Client: The target is a DUF192 domain-containing protein from Alteromonadaceae: MKRVVHQSLGLCIALLLFACSGHAQQDVSFESATVTMAGNTYQVEFAKSFEQRARGLMFRETLCSDCGMLFHFTPPKRAGMWMKNTLIPLDVAFIDEQGVITDIKPLQPHDLTSVSASQTVSYALEMNQGWFATHNIQEGDQIIINHE

The starting minibinder is: MTEEEVTEKIIESVVENLKEIFKIAKELGKNVLEAIFTDDEGKEHKLTFIFGGHMADIILIVELENGESIYFLKNGKVYDPEKFTEYDFEYEEE

Co-folded model of the target and the binder:
Amino acid sequence: MKRVVHQSLGLCIALLLFACSGHAQQDVSFESATVTMAGNTYQVEFAKSFEQRARGLMFRETLCSDCGMLFHFTPPKRAGMWMKNTLIPLDVAFIDEQGVITDIKPLQPHDLTSVSASQTVSYALEMNQGWFATHNIQEGDQIIINHE
Amino acid sequence: MTEEEVTEKIIESVVENLKEIFKIAKELGKNVLEAIFTDDEGKEHKLTFIFGGHMADIILIVELENGESIYFLKNGKVYDPEKFTEYDFEYEEE
Repeated sequence: MKRVVHQSLGLCIALLLFACSGHAQQDVSFESATVTMAGNTYQVEFAKSFEQRARGLMFRETLCSDCGMLFHFTPPKRAGMWMKNTLIPLDVAFIDEQGVITDIKPLQPHDLTSVSASQTVSYALEMNQGWFATHNIQEGDQIIINHE
Repeated sequence: MTEEEVTEKIIESVVENLKEIFKIAKELGKNVLEAIFTDDEGKEHKLTFIFGGHMADIILIVELENGESIYFLKNGKVYDPEKFTEYDFEYEEE
């Protein structure tokens, strides 16, 4: 009689039947930056590392009215963003190396459509949806970024 | 096993099972799954799979218990920020 020994190494997937927010929230700490737009200065979260940019505003349930997140791309690129696992309605401003807003595009929660910059950019700034319009910020505007 | 050796084994195991992992997520309609990896010494490590990331070129994030995350990209690269290491894998869109 031949015995067959099955040695199972590797991955077991334990399925937890949670709501869509049932994962462990690991700390990704964000830096701080300031953005001056139309003469007003705002403090925003700053995502510079790959890990910070990959997390972004995912899993957040709220964002204060003048809060946002600035993404820095080094080197500059035609950045693509989407709203998978992102619960807050946002608008994104893509910003070139000179601090000029090249595009402002809406981001809808859970939308898997990639939203891309129209050209190579150095930054993306995410704010609550409607924020740029309410503050009369538009494409072509110059903004001042400080993230020391 | 060192943390580095465990991480490499986790990456290898995820790559070997990547199609099955995506199949399970699709069948369950879930964007997040928890999994257990058993290392060569029999120790269990909890993993969290996040399908996608905020940047559209990310297809899977694997969060480790120690707070480290590993990133699988559409271009067939795996990025481990702690090691700054790239691996190739084959990915078929479905």

Consultant: None of these binders has been made or assayed, so every structure and outcome is a prediction.

Client: The first trial applies p.Lys30Gln/p.Asp39Leu/p.Gly52Asn to the binder. What happens?

Consultant: Lys30 hydrogen-bonds to the backbone of target Phe18, Asp39 has no lasting contact, and Gly52 grazes target Met58, Trp82 and Lys84. The variant ranks far lower than the start and cannot be placed reliably on the target. No single replacement can be blamed.

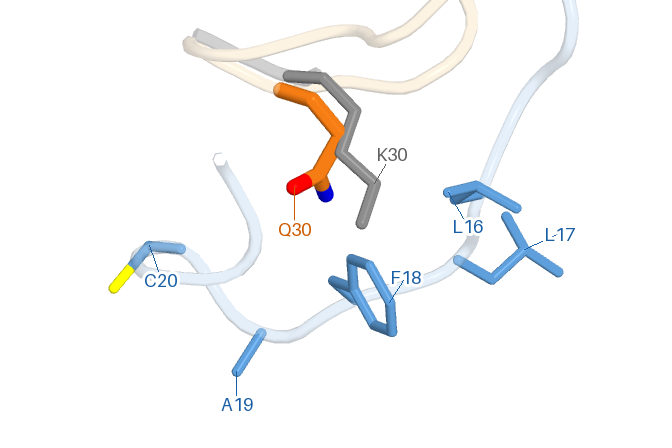
Binder p.Lys30Gln is overlaid on the earlier pose near target Phe18, with the old side chain gray, the new one orange and target residues blue. Here and below, any dashes link polar atoms that lie close in one sampled model; the text counts only contacts that most of the models share.

Client: What about p.Phe51Asn alone?

Consultant: Phe51 hydrogen-bonds through its backbone to target Lys84. The modelled interface deteriorates sharply, leaving no dependable pose. Asparagine could make the same backbone bond, so the ring may matter for supporting the binder's strand.

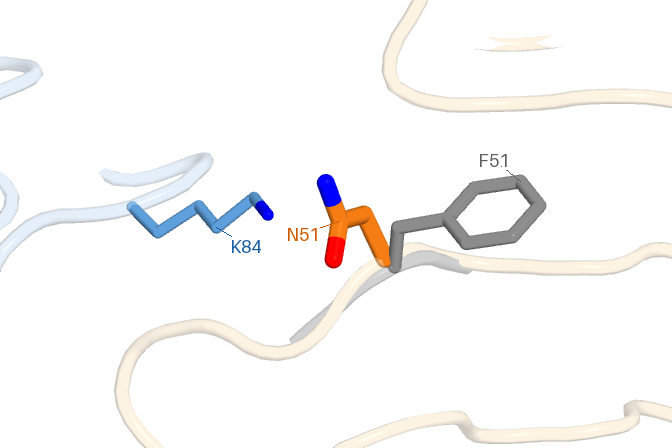
Binder p.Phe51Asn is overlaid on the earlier pose beside target Lys84.

Client: And p.Ala35Ile/p.Tyr71Arg?

Consultant: Ala35 rests against target Ile13, and Tyr71 against target Phe50, Glu51 and Ala54. The pair is expected to hurt greatly, and the binder's placement is uncertain. Arginine may be a poor substitute for a ring against that target helix, although Ile35 could also cause crowding.

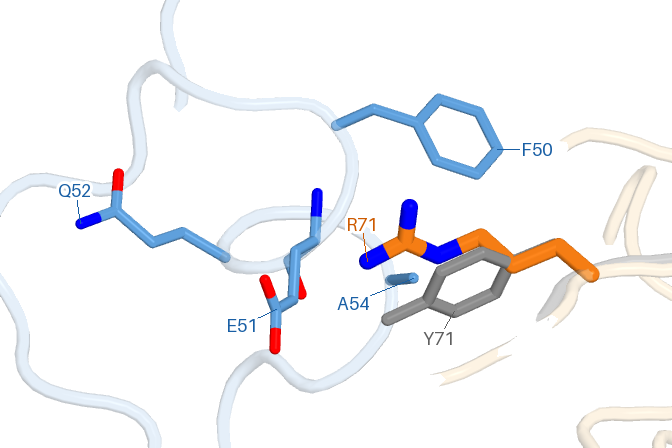
Binder p.Tyr71Arg is overlaid on the earlier pose near target Phe50, Glu51 and Ala54.

Client: How does p.Phe37Asn/p.His54Gly fare?

Consultant: Phe37 touches target Gly10. His54, in a binder loop, nestles among target Gly56, Met58 and Phe71 and hydrogen-bonds to target Ala54, Trp82, Thr86 and Glu126. This variant badly underperforms in silico, with no trustworthy pose. Losing histidine's packing and polar bonds is a plausible cause, but a second ring disappears too.

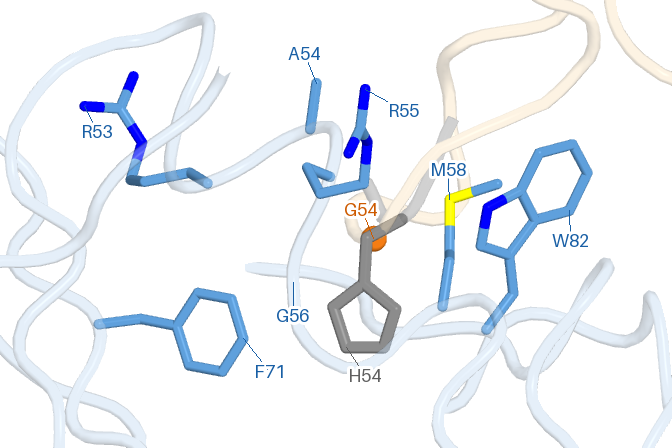
Binder p.His54Gly is shown among target Met58, Phe71 and Trp82.

Client: What does p.Ile36Thr/p.His54Lys do?

Consultant: Ile36 pairs its backbone with target Cys12 and touches target Ala14, while His54 holds the network just described. The design ranks lower, and its contacts are unresolved. Flexible, charged lysine probably cannot reproduce the bonding geometry of histidine's ring, though that replacement is not isolated.

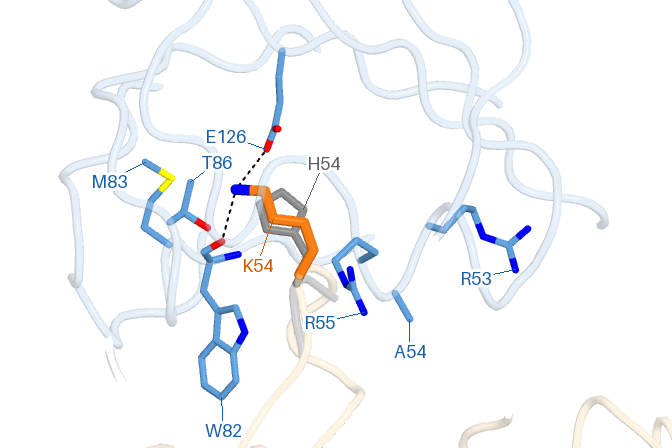
Binder p.His54Lys is shown near target Trp82, Thr86 and Glu126.

Client: What comes of p.Val32Leu?

Consultant: Val32, on the binder's first strand, lies against target His23. Leucine is expected to hurt, and no clear binding arrangement emerges. Valine's branching next to the backbone suits strands, which may explain the preference.

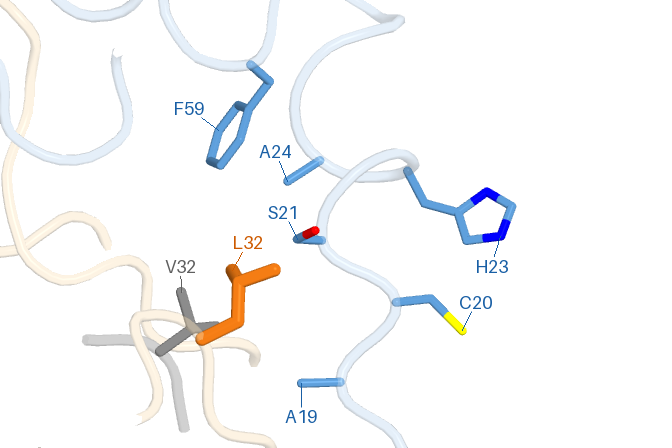
Binder p.Val32Leu appears with target Cys20, His23 and Phe59.

Client: And p.Leu33Ile/p.Ile50Thr?

Consultant: Leu33 meets target Leu15, and Ile50 meets target Phe59. The modelled interface deteriorates and the pose becomes doubtful. Threonine offers that phenylalanine less nonpolar surface, but the altered branching at binder position 33 could also contribute.

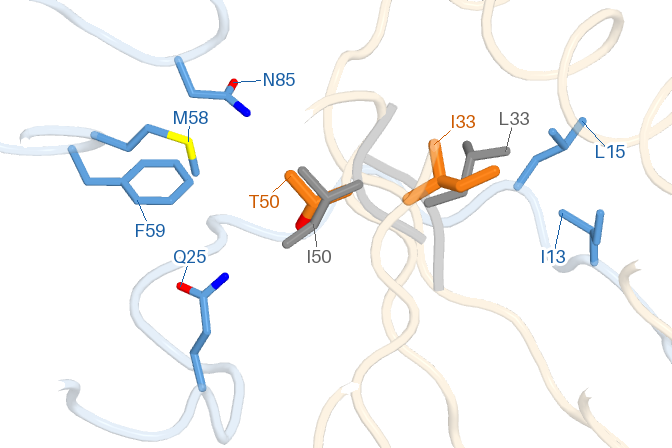
Binder p.Leu33Ile/p.Ile50Thr appears with target Leu15 and Phe59.

Client: How about p.Ile36Thr/p.Glu63Lys/p.Asp80Tyr?

Consultant: Ile36 contacts target Cys12 and Ala14. Glu63 touches target Gln26 and forms a salt bridge with target Arg55, while Asp80 has no regular partner. The combination outperforms the start in silico and becomes the current lead.

Thr36 only brushes the target, Lys63 lies loosely by target Gln25 and Asp27, and Tyr80 makes no stable contact. Binder Met55 trades target Phe50 for Phe73 and Met81, and binder Tyr79 gains target Glu51. Lysine's charge may suit the nearby aspartate, but this trial cannot assign credit.

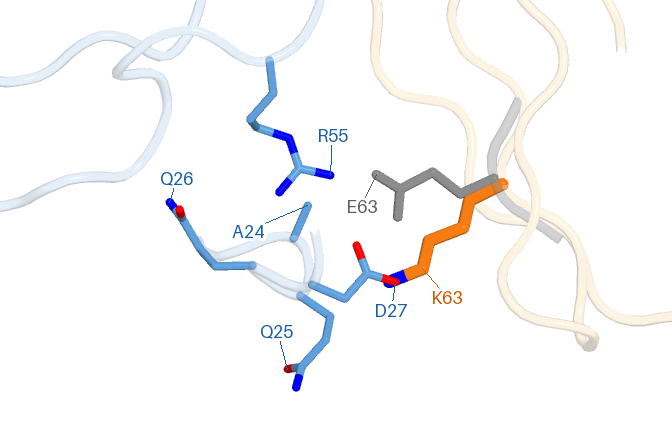
Binder p.Glu63Lys is shown with target Gln26, Asp27 and Arg55.

Client: What happens with p.Thr36Ile/p.Lys63Glu?

Consultant: Both residues have only the light contacts just described. Reverting them ranks lower than the current lead. Ile36 now pairs with the backbone of target Ala14 and touches target Leu16, and Glu63 regains its salt bridge, but binder Ser13 loses a hydrogen bond to target Leu9. These contacts do not readily explain the drop, though Tyr80 alone evidently falls short of the earlier gain.

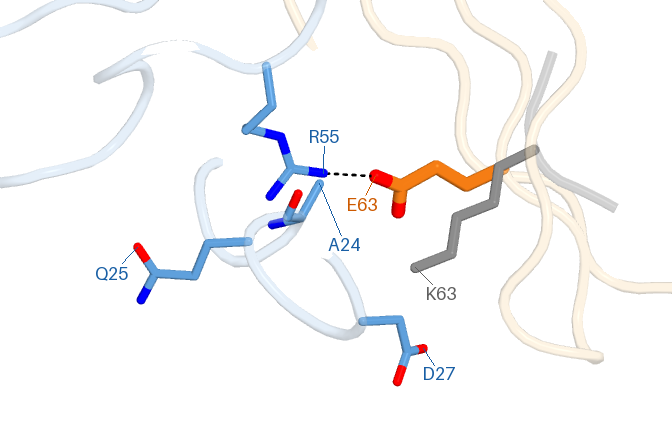
Binder p.Lys63Glu is shown with target Ala24, Asp27 and Arg55.

Client: What about p.Ser13Ile/p.Phe37Ser/p.Phe84Asp?

Consultant: Ser13 bonds to the backbone of target Leu9, Phe37 covers target Gly10 and Leu11, and Phe84 leans on target Phe50. The variant underperforms in silico. The binder shifts, with its Ile13 reaching target Ile13 and Leu15, Ser37 making only faint contact and Asp84 disengaging. Losing two aromatic side chains may outweigh the contacts gained.

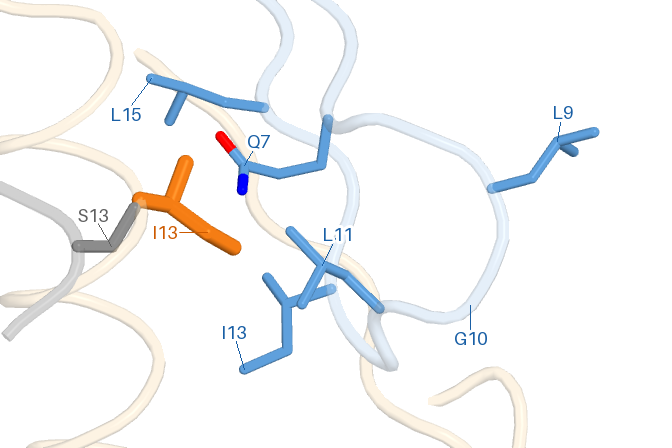
Binder p.Ser13Ile appears near target Leu9, Ile13 and Leu15.

Client: And p.Ser13Thr/p.Tyr71Arg/p.Tyr91Trp?

Consultant: Ser13 has that same bond, Tyr71 sits on the target's Phe50 helix, and Tyr91 skims target Lys84. The modelled interface deteriorates severely, with no settled pose. Both variants carrying Arg71 fare poorly, which casts suspicion on it without isolating it.

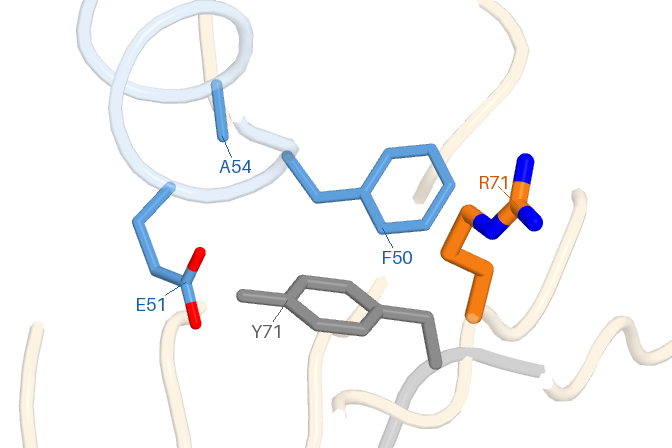
Binder p.Tyr71Arg appears beside target Phe50, Glu51 and Ala54.

Client: What does p.Gly52Tyr do?

Consultant: Gly52 lightly touches target Met58, Trp82, Lys84 and Asn85. With tyrosine, the design ranks far lower and cannot be positioned with confidence. In this sequence, the binder loop may struggle to accommodate a large ring.

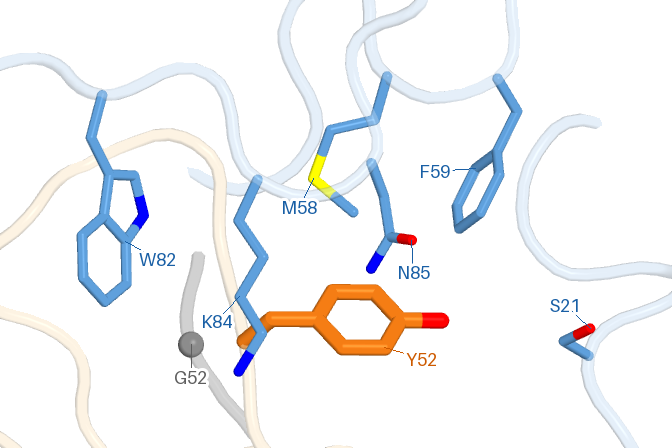
Binder p.Gly52Tyr is shown near target Met58, Trp82, Lys84 and Asn85.

Client: What follows from p.Phe51Glu/p.Tyr91Asp?

Consultant: In the current lead, Phe51 grazes target Lys84 and Asn85, and Tyr91 just reaches the same lysine. The two acidic replacements are expected to hurt badly, and no reliable pose remains. Offering negative charge near a target lysine is apparently not enough. As with asparagine at binder position 51, losing the ring may unsettle the strand, though Asp91 could share the blame.

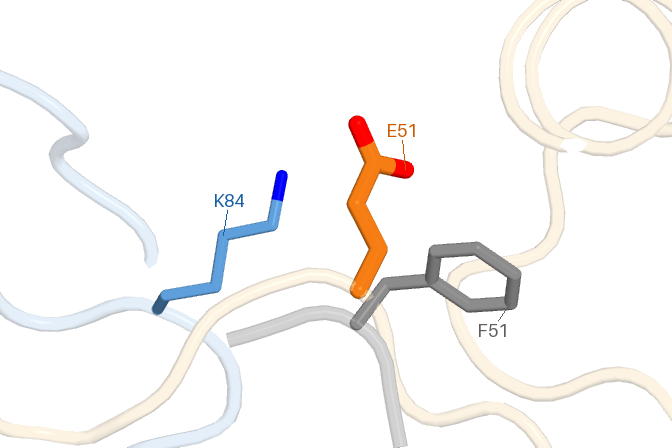
Binder p.Phe51Glu is shown beside target Lys84.

Client: How does p.Thr36Ile fare?

Consultant: Thr36 brushes the target from Leu11 to Ala14. The variant ranks about level, so the current lead stays. Ile36 just reaches target Ala14, and binder Ser13 loses its bond to target Leu9. Since this reversion is roughly neutral, the drop with p.Thr36Ile/p.Lys63Glu points to a preference for Lys63.

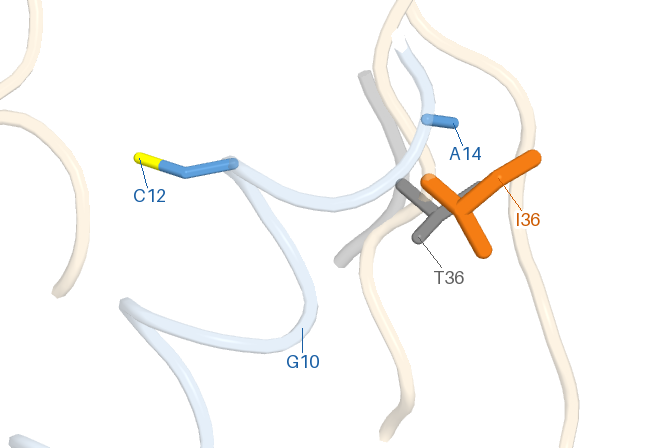
Binder p.Thr36Ile appears with target Gly10, Cys12 and Ala14.

Client: And p.Thr36Ile/p.Gly52Tyr?

Consultant: Thr36 sits loosely along target Leu11 to Ala14, and Gly52 skims target Met58, Trp82, Lys84 and Asn85. The modelled interface improves, and both replacements enter the current lead.

Ile36 pairs its backbone with target Ala14 and rests on target Leu16. Tyr52 lies against target Trp82 and Lys84, and its backbone bonds to target Asn85, which also gains bonds from binder Asn31 and Phe51. Binder Met55 picks up target Phe71, while binder Ser13 loses its bond to target Leu9 and binder His54 its packing against target Thr86.

The same tyrosine ranks far lower alongside Thr36, and isoleucine alone is neutral, so the benefit depends on the pair. Isoleucine may help hold the first strand in an alignment that gives the ring room.

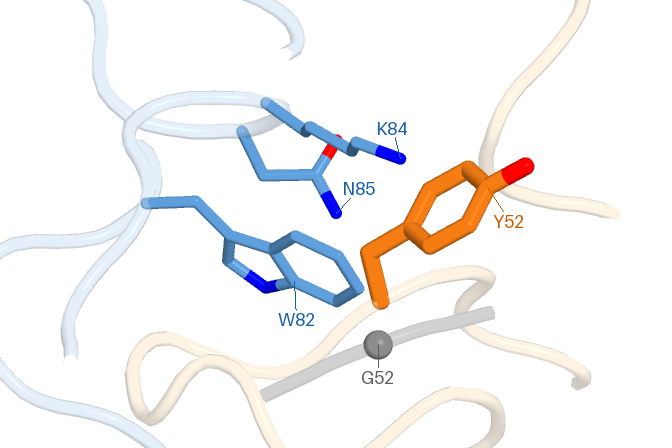
Binder p.Gly52Tyr is shown with target Trp82, Lys84 and Asn85.

Client: What about p.Tyr71Leu?

Consultant: Tyr71, on the binder's fourth strand, still covers target Phe50, Glu51 and Ala54. Leucine underperforms in silico by a wide margin, leaving the binder's position uncertain. This trial isolates the position and suggests that being nonpolar is insufficient. Tyrosine's broad, flat ring, and perhaps its hydroxyl, may fit this helix in a way that neither leucine nor arginine can.

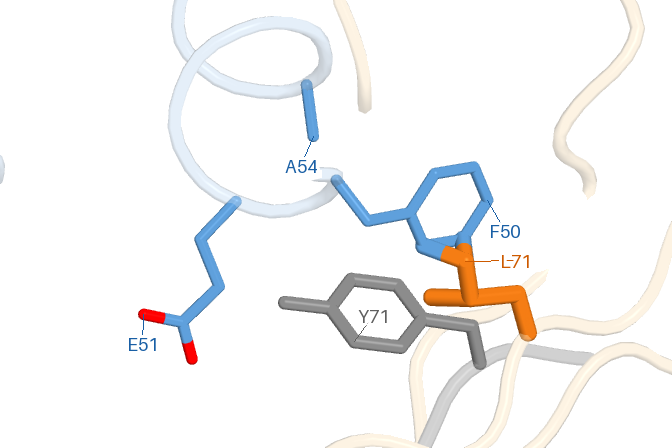
Binder p.Tyr71Leu appears beside target Phe50, Glu51 and Ala54.

Client: What comes of p.Pro81Asn?

Consultant: Pro81 lies in a binder loop and has no persistent contact with the target. The variant ranks higher and takes over as the current lead. Asn81 has no regular target partner either, but binder Asn31 now leans on target Lys84 and binder Tyr52 reaches target Leu112, while binder Leu33 lets go of target Leu15. Releasing proline's backbone constraint may let the binder settle differently, although the contacts offer no direct explanation.

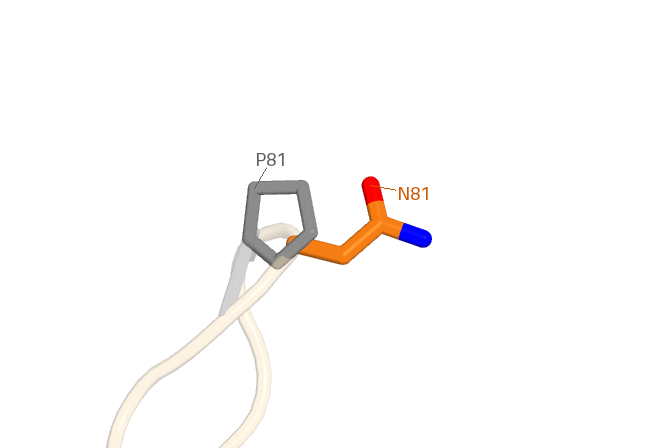
Binder p.Pro81Asn is shown with no target residue near enough to be drawn.

Client: How does p.Glu34Gln/p.Ile36Thr/p.Tyr52Gly fare?

Consultant: Glu34 pairs its backbone with target Leu16 and touches target Phe18. Ile36 engages target Ala14 and Leu16, and Tyr52 contacts target Trp82, Lys84, Asn85 and Leu112. The modelled interface deteriorates greatly.

Gln34 keeps glutamate's contacts, and Thr36 keeps the backbone pairing but loses target Leu16. Gly52 makes only glancing contact. Binder Asn31 also parts from target Lys84 and Asn85, and binder Ser13 from target Ile13. The strand pairing survives, so lost side-chain packing is the likelier cause, though the charge change at position 34 cannot be excluded.

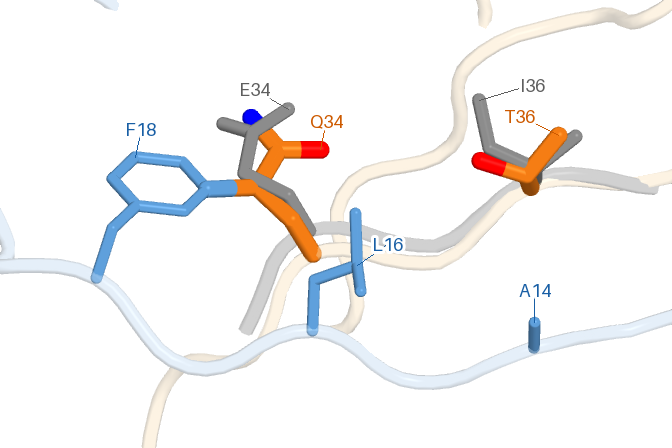
Binder p.Glu34Gln/p.Ile36Thr is shown with target Ala14, Leu16 and Phe18.

Client: Which design is best overall?

Consultant: It is the current lead, which ranks far higher than the start and carries p.Gly52Tyr/p.Glu63Lys/p.Asp80Tyr/p.Pro81Asn, with position 36 back at isoleucine. Its sequence is: MTEEEVTEKIIESVVENLKEIFKIAKELGKNVLEAIFTDDEGKEHKLTFIFYGHMADIILIVKLENGESIYFLKNGKVYYNEKFTEYDFEYEEE

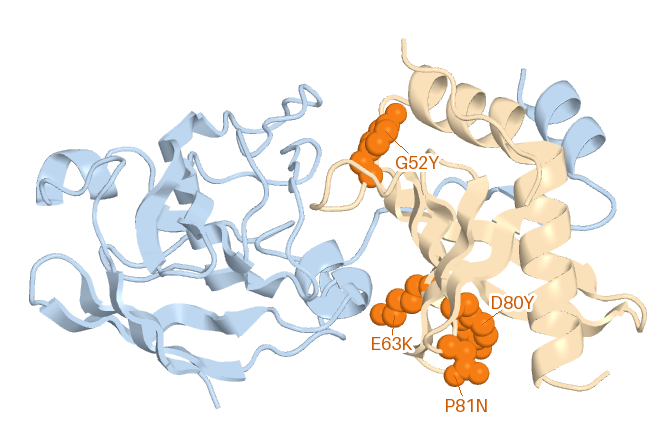
The whole final complex has the target in pale blue and the binder in pale orange, with side chains that differ from the start as orange spheres.

Client: What does this target want from a binder?

Consultant: The predictions favor a binder that engages three areas. The first is the nonpolar stretch from target Cys12 to Phe18, which pairs with the backbone of binder Glu34, Ile36 and Thr38. Nearby, binder position 32 does better with valine than leucine.

The second is the region around target Trp82, which receives a binder loop. His54 supplies a ring that can both pack and hydrogen-bond, reaching target Thr86 and Glu126, and Met55 supplies a flexible nonpolar chain for target Phe71, Phe73 and Met81. Tyr52 adds aromatic packing, but is favored only together with Ile36. Just before the loop, the predictions favor keeping Phe51 and, less certainly, nonpolar Ile50 against target Phe59.

The third is the helix bearing target Phe50, which is met by the rings of binder Tyr71, Tyr79 and Phe84, with the clearest evidence for Tyr71. Elsewhere, lysine is preferred to glutamate at binder position 63, where it forms a salt bridge with target Asp27 in the final model, and asparagine is preferred to proline at position 81.

The predictions argue against leucine or arginine at binder position 71, asparagine or glutamate at 51, and Tyr52 combined with Thr36. They also discourage giving up His54 or Phe37, although those replacements appear only alongside others.